The starting design is a nanobody that sits against the toxin CcdB from Burkholderiales, mainly through its CDR2 and CDR3 loops.

Starting design: QVQLVESGGGMVQPGGSLRLSCAASGFTFSSEAMSWVRRAPGKGPEWVSTISEPFGIISYADSVKGRFTISRDNAKNTLYLQMNSLKPEDTALYYCATENFYTDDGFDHWGQGTQVTVSS

Target: MARFDVYANPGKHATTTPYLLNVQSDLLDDLGSCVVIPLRRLSDFPNVKLSAHLTPVFEINGENYLLETPKLGAVPRRVLKHAVASLTHEHAKITAALDFLFHGY

Predicted starting complex, target first:
Amino acid sequence: MARFDVYANPGKHATTTPYLLNVQSDLLDDLGSCVVIPLRRLSDFPNVKLSAHLTPVFEINGENYLLETPKLGAVPRRVLKHAVASLTHEHAKITAALDFLFHGY
Amino acid sequence: QVQLVESGGGMVQPGGSLRLSCAASGFTFSSEAMSWVRRAPGKGPEWVSTISEPFGIISYADSVKGRFTISRDNAKNTLYLQMNSLKPEDTALYYCATENFYTDDGFDHWGQGTQVTVSS
Repeated sequence: MARFDVYANPGKHATTTPYLLNVQSDLLDDLGSCVVIPLRRLSDFPNVKLSAHLTPVFEINGENYLLETPKLGAVPRRVLKHAVASLTHEHAKITAALDFLFHGY
Repeated sequence: QVQLVESGGGMVQPGGSLRLSCAASGFTFSSEAMSWVRRAPGKGPEWVSTISEPFGIISYADSVKGRFTISRDNAKNTLYLQMNSLKPEDTALYYCATENFYTDDGFDHWGQGTQVTVSS
């Protein structure tokens, strides 16, 4: 697994949390846990003011997903199997969202 | 003090079903990722399945996917494993376990296990 890989949740919870983005540094690969951010369908947010800086939007398999940066959390590394996509090419937007969350700028 | 007590094991024929339970105490069950691990005779531990609460993540080993279903009841502090279409290679001592988030040792706590035997 690599930083910015995208994982699907295949169970009954896929409707509420369809994808998870790995945002943990690859240098911390000896931890038993990984910090992830949920990716949720943009269509689930029809009338919500969205900050493109804090909660950027990415296309995954032809659909748009909102990165819910404030909802980051830790999961066991072993549950992150078979990446379905990578957002490595969007690393600048993702790290800027994290910087904004923790620093406010 | 953390305690995990597995139950529901037994002997079944190939193609049969069993439901395992794990009663948990001594920690905030609803906030912990929980796993099933099995140990076949003469073999090391094999991870079976994990359920993690923050995002409703459920993951299975390839060998059990489609046959086994992990679930939890946070009101009863109980973890479950529904095992369907059982095969002789599923014969093992089954443990529930808590995940270790801080080291690569795998699991922090596990119980004594419950024996599952699949044979004709």

Residues are numbered sequentially along each chain, without an antibody scheme. All structures and all effects of sequence changes are computed rather than measured.

CDR2 covers a nonpolar patch around target L20, V36, V75 and V79. CDR3 follows the target backbone from D30 to S33 and meets target P76 and R78, while the framework reaches target R78 and K81. Each design carries one substitution and is compared with its parent, the best design so far.

In CDR3, F101 hydrogen-bonds through its backbone to target S33 and lies against S33, A74, V75 and P76. What does F101T do to binding? Nothing notable: predicted binding holds steady, and the parent stays. Threonine trades those contacts for a backbone hydrogen bond to target G32, and binder K65 approaches the like-charged target K81. The ring appears dispensable.

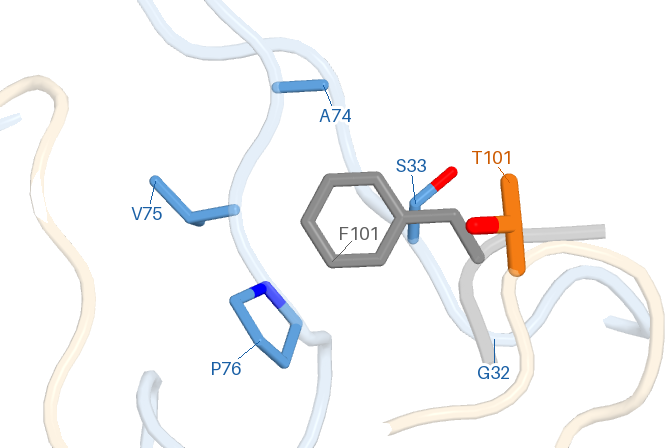
F101T beside target S33 and P76, with the old side chain gray, the new one orange and target residues blue. In every panel, a dashed line is a polar contact in that particular model; the text goes by what most predictions agree on, which may be fewer bonds.

D104 in CDR3 shares a backbone hydrogen bond with target D30. Is D104K a tighter or a looser binder than the parent? Tighter, by prediction, and it becomes the parent. Lysine keeps the bond and also rests against D30, although binder T103 loses its bond to target G32. Replacing a negative charge beside an aspartate probably relieves repulsion.

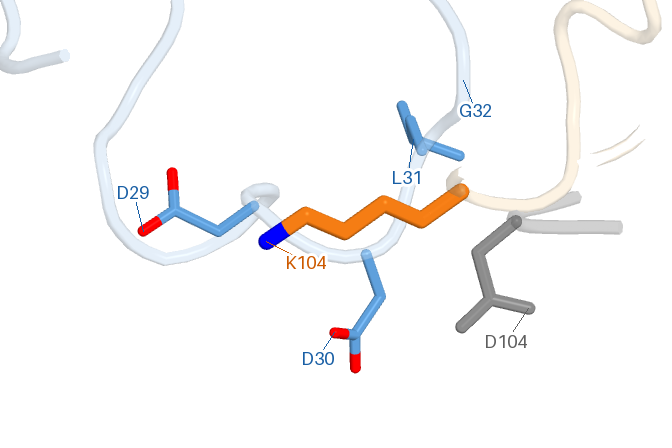
D104K beside target D29, D30, L31 and G32.

I57 in CDR2 touches target L20, V75 and V79. Would I57H help or hurt the interaction? It is predicted to hurt badly. No reliable pose emerges, so contacts cannot be read, but a polar ring plausibly suits this aliphatic patch poorly.

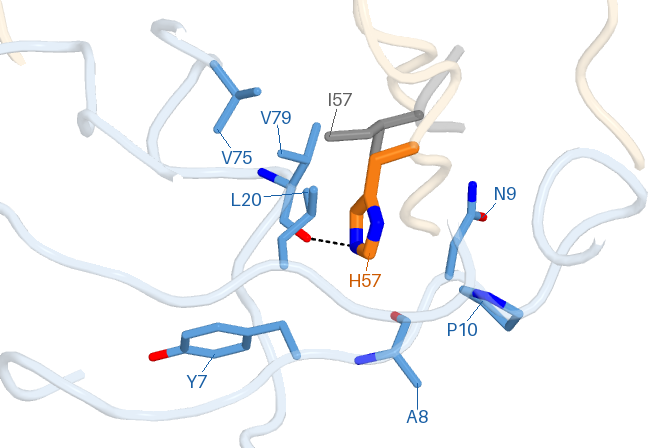
I57H with target P10, L20, V75 and V79.

F55 in CDR2 nestles among target L20, V36, P38, G73 and V75, its backbone bonded to N9. Were the binder to carry F55E, how would it fare? Far worse than the parent, the prediction says. Its placement is uncertain, and burying a charge among nonpolar residues is probably costly.

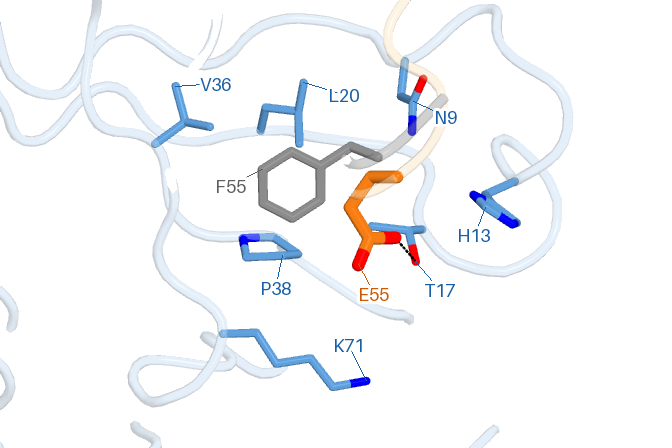
F55E with target N9, L20, V36 and P38.

P54 in CDR2 only grazes target A74 and V75. Is it true, as a colleague might think, that P54L binds more poorly? No, it is predicted to bind more strongly, and it is carried forward. Leucine settles on target G73, and binder G56 gains backbone hydrogen bonds to target K12 and H13. Both the longer side chain and a backbone freed from proline may contribute.

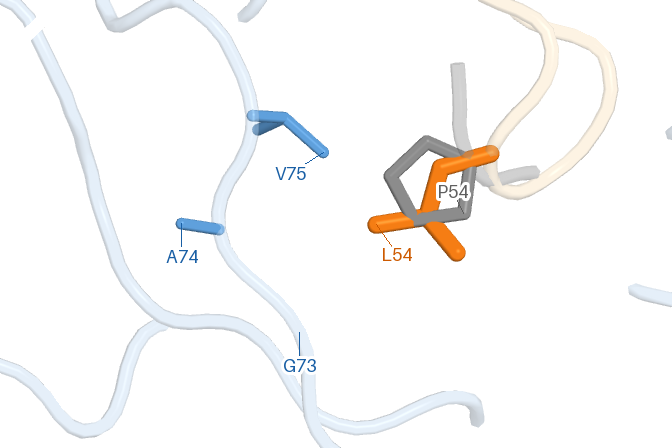
P54L beside target G73, A74 and V75.

In this parent, I57 contacts target P10, V75 and V79. What does I57N do to binding? It weakens predicted binding. Asparagine meets target N9, L20 and V79, and binder T50 and S59 gain contacts, but binder G56 loses both new hydrogen bonds. An amide seems a poor replacement for isoleucine's hydrocarbon surface.

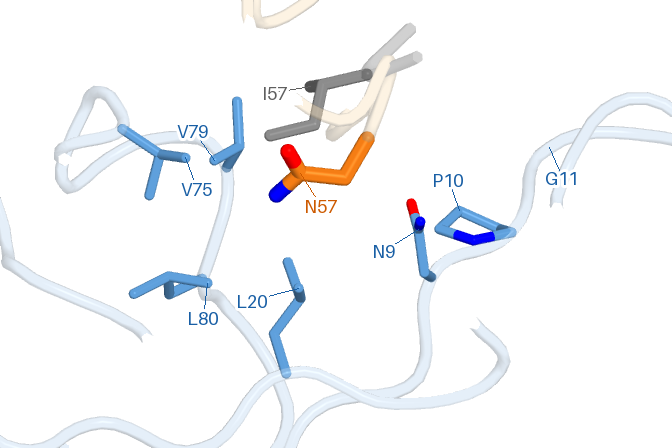
I57N with target N9, P10, L20 and V79.

F55V replaces the ring lodged beside target V36 and P38. Is this design tighter or looser than the parent? Much looser, as modelled. It finds no dependable pose, which suggests that a small nonpolar side chain cannot fill the ring's space.

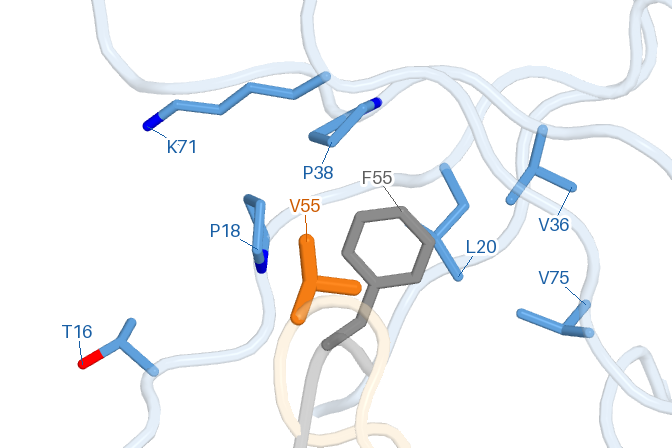
F55V with target L20, V36, P38 and V75.

F107 in CDR3 leans on target R78. Would F107Q help or hurt? It is expected to hurt. Glutamine hardly reaches R78, and the salt bridge from binder D62 to target K81 disappears. The flat ring likely gives the arginine a better resting surface.

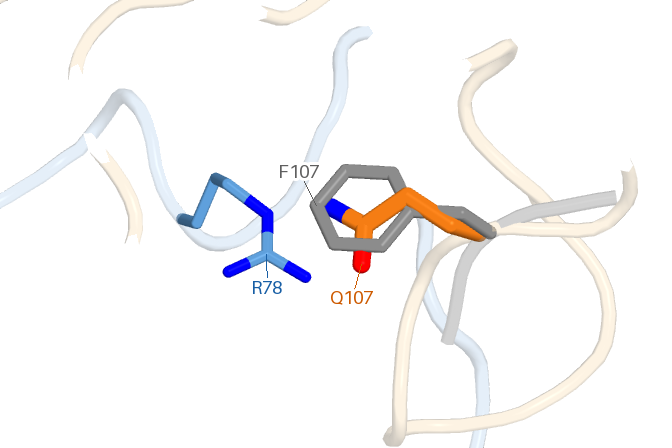
F107Q beside target R78.

E99 in CDR3 touches target P76 and R78, forming a salt bridge with the latter. How would a binder carrying E99D fare? Worse than the parent, by prediction. Aspartate keeps the bridge and the P76 contact but no longer lies against R78, and binder G56 loses its bond to target H13. Length seems to matter even with charge preserved.

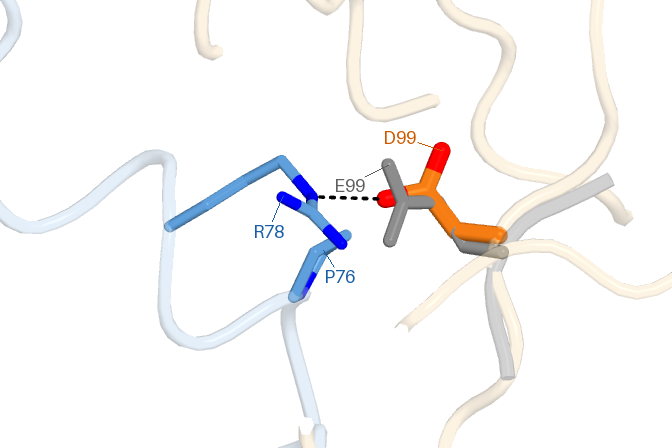
E99D beside target P76 and R78.

S52 in CDR2 has no lasting contact with the target. Would a colleague be right that S52M binds more poorly? No, computed binding is stronger, and this design becomes the parent. Methionine reaches target V75 and binder S59 bonds to the backbone of target V79, while binder A33 leaves target P76. The longer side chain probably extends the nonpolar interface.

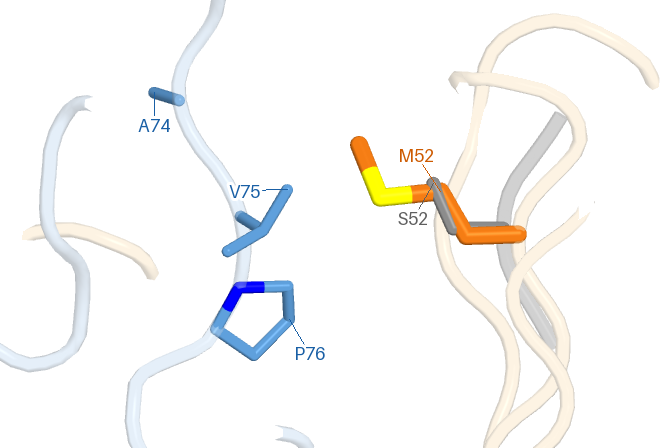
S52M beside target A74, V75 and P76.

Binder F55 still occupies its hollow between target L20, V36 and P38. What does F55S do to binding? It greatly weakens predicted binding. The binder cannot be placed with confidence, and small, polar serine presumably leaves the hollow empty.

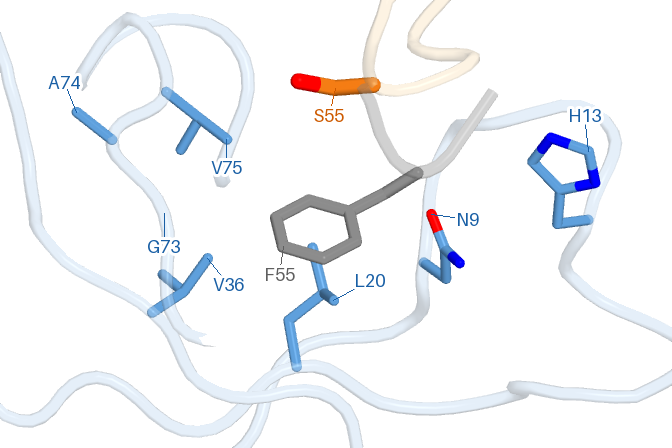
F55S with target N9, L20, V36 and V75.

I57F enlarges the side chain facing target P10, V75 and V79. Is the result tighter or looser than the parent? Far looser, in the prediction. The ring touches target L20, V79 and L80, giving up P10 and V75. Although binder A33 and M52 gain contact with target P76, the ring's shape probably fits poorly.

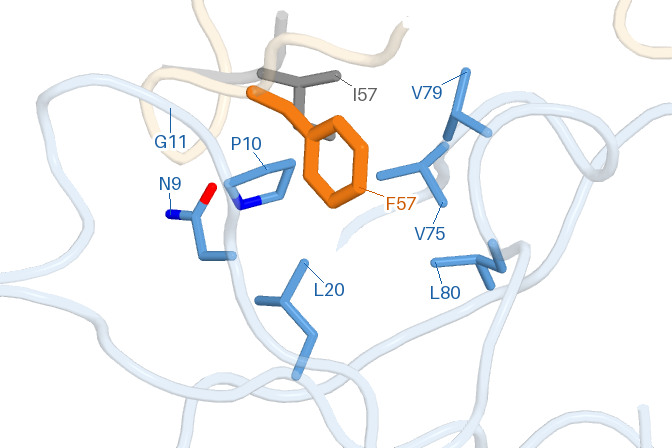
I57F with target P10, L20, V79 and L80.

Binder F101 now bonds through its backbone to target G32 and S33 and covers S33, A74, V75 and P76. Would F101Y help or hurt? Neither, really: modelled binding is comparable, and the parent stays. Tyrosine keeps everything except the V75 contact, and binder M52 picks up target P76. As with threonine, the position looks tolerant.

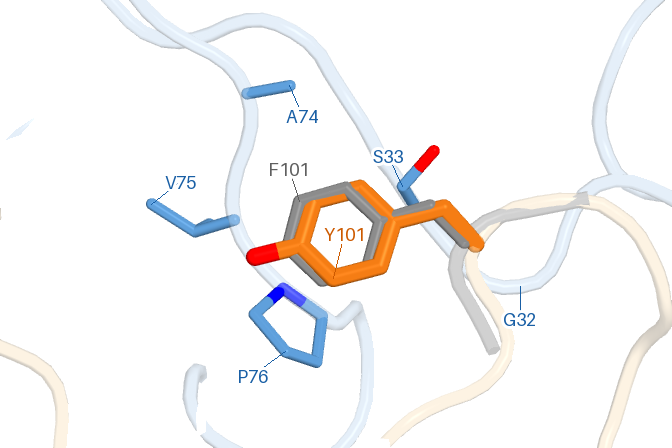
F101Y with target G32, S33, A74 and P76.

Binder L54 rests on target G73. Were the binder to carry L54D, how would it fare? It is predicted to fall behind the parent. Aspartate makes no persistent contact, so losing leucine's nonpolar packing is the likely cost.

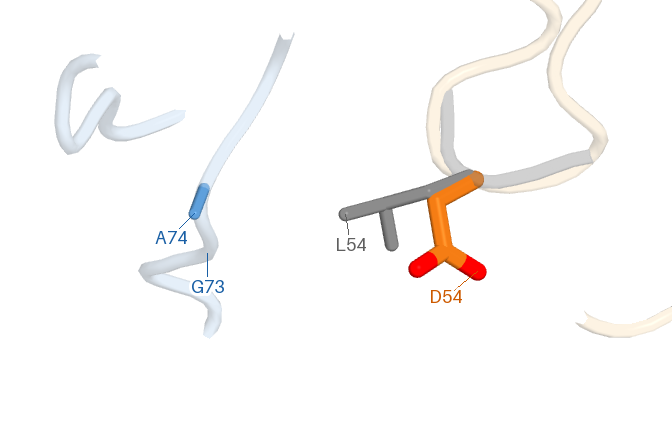
L54D beside target G73 and A74.

L54I exchanges that same leucine on target G73 for its isomer. Is a colleague right to suspect poorer binding? Yes, according to the prediction. Isoleucine holds no stable contact, though binder M52 gains target P76. Branching nearer the backbone may keep it from lying where leucine does.

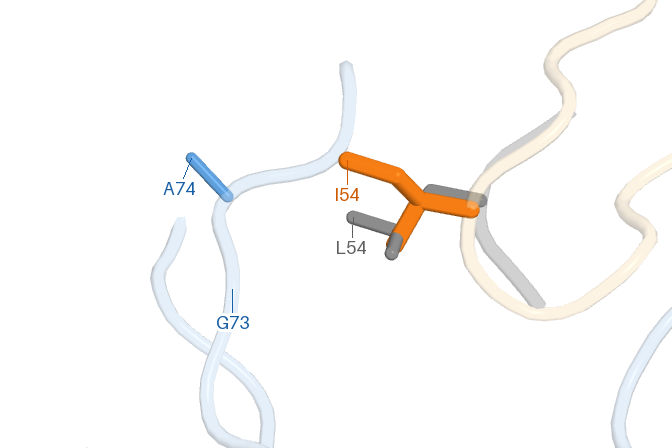
L54I beside target G73 and A74.

Binder E99 remains against target P76 and paired with R78. What does E99W do to binding? It sharply weakens computed binding. Tryptophan spreads over target G32, S33, A74, V75 and P76 and bonds to the G32 backbone. However, the salt bridge is gone, binder F101 loses its hydrogen bonds to target S33, and binder I57 leaves target P10. These losses apparently outweigh the added surface.

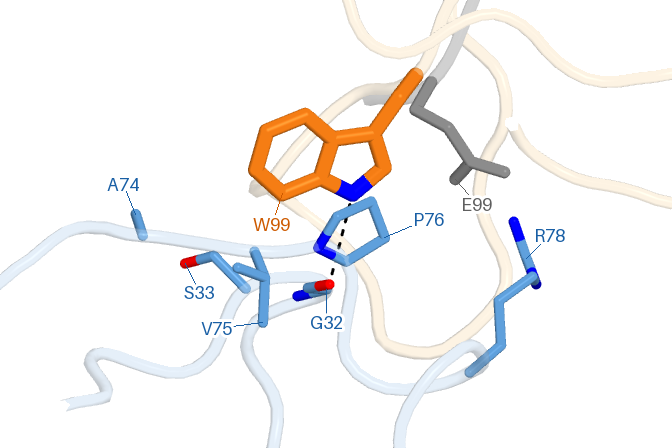
E99W with target G32, S33, P76 and R78.

F55L puts leucine where the ring meets target L20, V36, P38, G73 and V75. Is this design tighter or looser than the parent? Much looser, as predicted. Leucine only brushes the hollow, and binder L54 comes away from target G73. Even a sizeable aliphatic side chain seems unable to match the ring's bulk and flat shape.

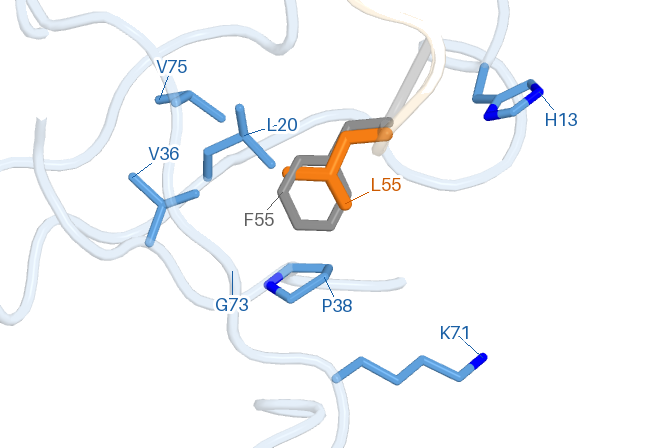
F55L with target L20, V36, P38 and G73.

Would L54Q, which places an amide where leucine meets target G73, help or hurt? Hurt, the prediction says. Glutamine merely skims target K71 through A74, and binder I57 loses target P10. Length alone apparently cannot reproduce leucine's fit.

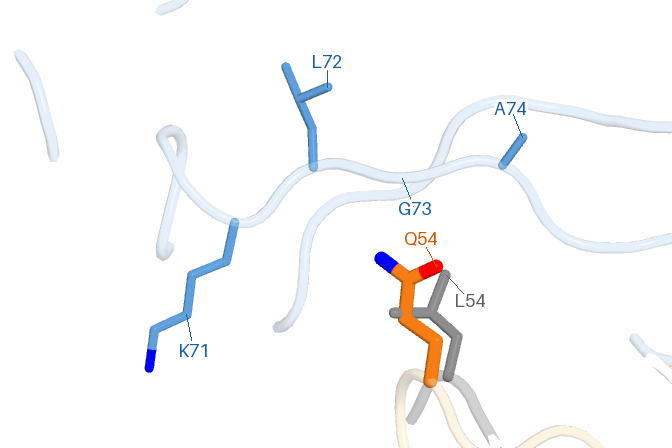
L54Q with target K71, L72, G73 and A74.

Binder I57 lies against target P10, V75 and V79. How would a binder carrying I57P fare? It is expected to do far worse than the parent. Proline retains only V79, and binder S59 loses its bond to that residue, although binder A33, T50 and M52 gain target P76. Proline probably covers too little of the patch and may distort the backbone.

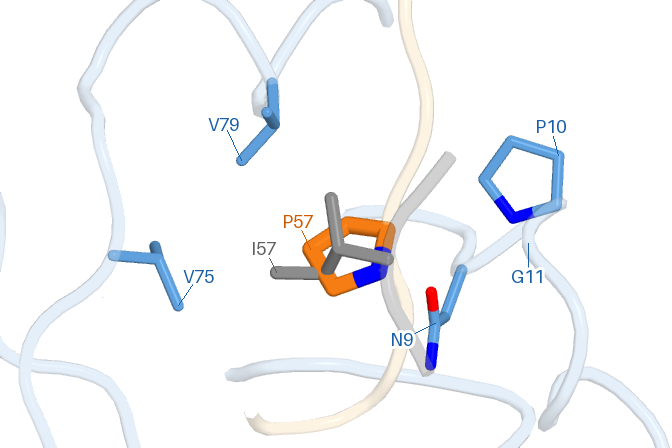
I57P with target P10, V75 and V79.

The best design overall is S52M+P54L+D104K. It is predicted to bind far better than the start, with a confidently modelled interface.

Its sequence: QVQLVESGGGMVQPGGSLRLSCAASGFTFSSEAMSWVRRAPGKGPEWVSTIMELFGIISYADSVKGRFTISRDNAKNTLYLQMNSLKPEDTALYYCATENFYTKDGFDHWGQGTQVTVSS

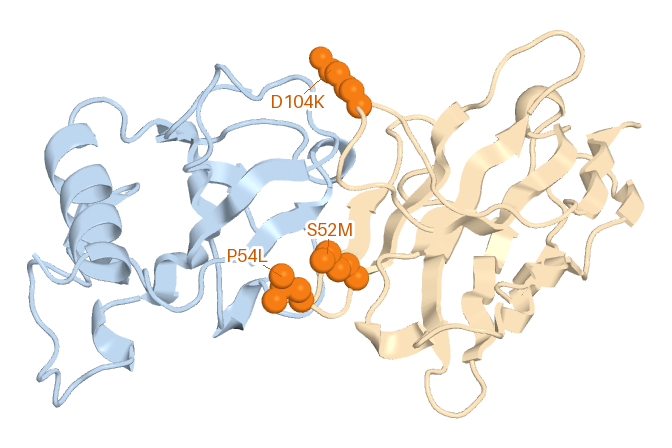
The final complex, with the target pale blue, the binder pale orange and the S52M+P54L+D104K side chains as orange spheres.

The predictions favor a closely fitted, nonpolar CDR2. Binder position 55 wants phenylalanine among target L20, V36 and P38, and position 57 wants isoleucine against target P10, V75 and V79. Methionine at 52 and leucine at 54 extend that surface over target V75 and G73. In CDR3, they favor glutamate at 99 and an aromatic ring at 107, both engaging target R78, and lysine over aspartate at 104, beside target D30. Binder position 101 accepts phenylalanine, tyrosine or threonine.

On the binder, the predictions argue against smaller or charged side chains at 55, polar residues, aromatic rings or proline at 57, and polar residues, isoleucine or proline at 54. They also disfavor shortening the acid at 99, replacing it with a bulky ring, or exchanging the ring at 107 for an amide.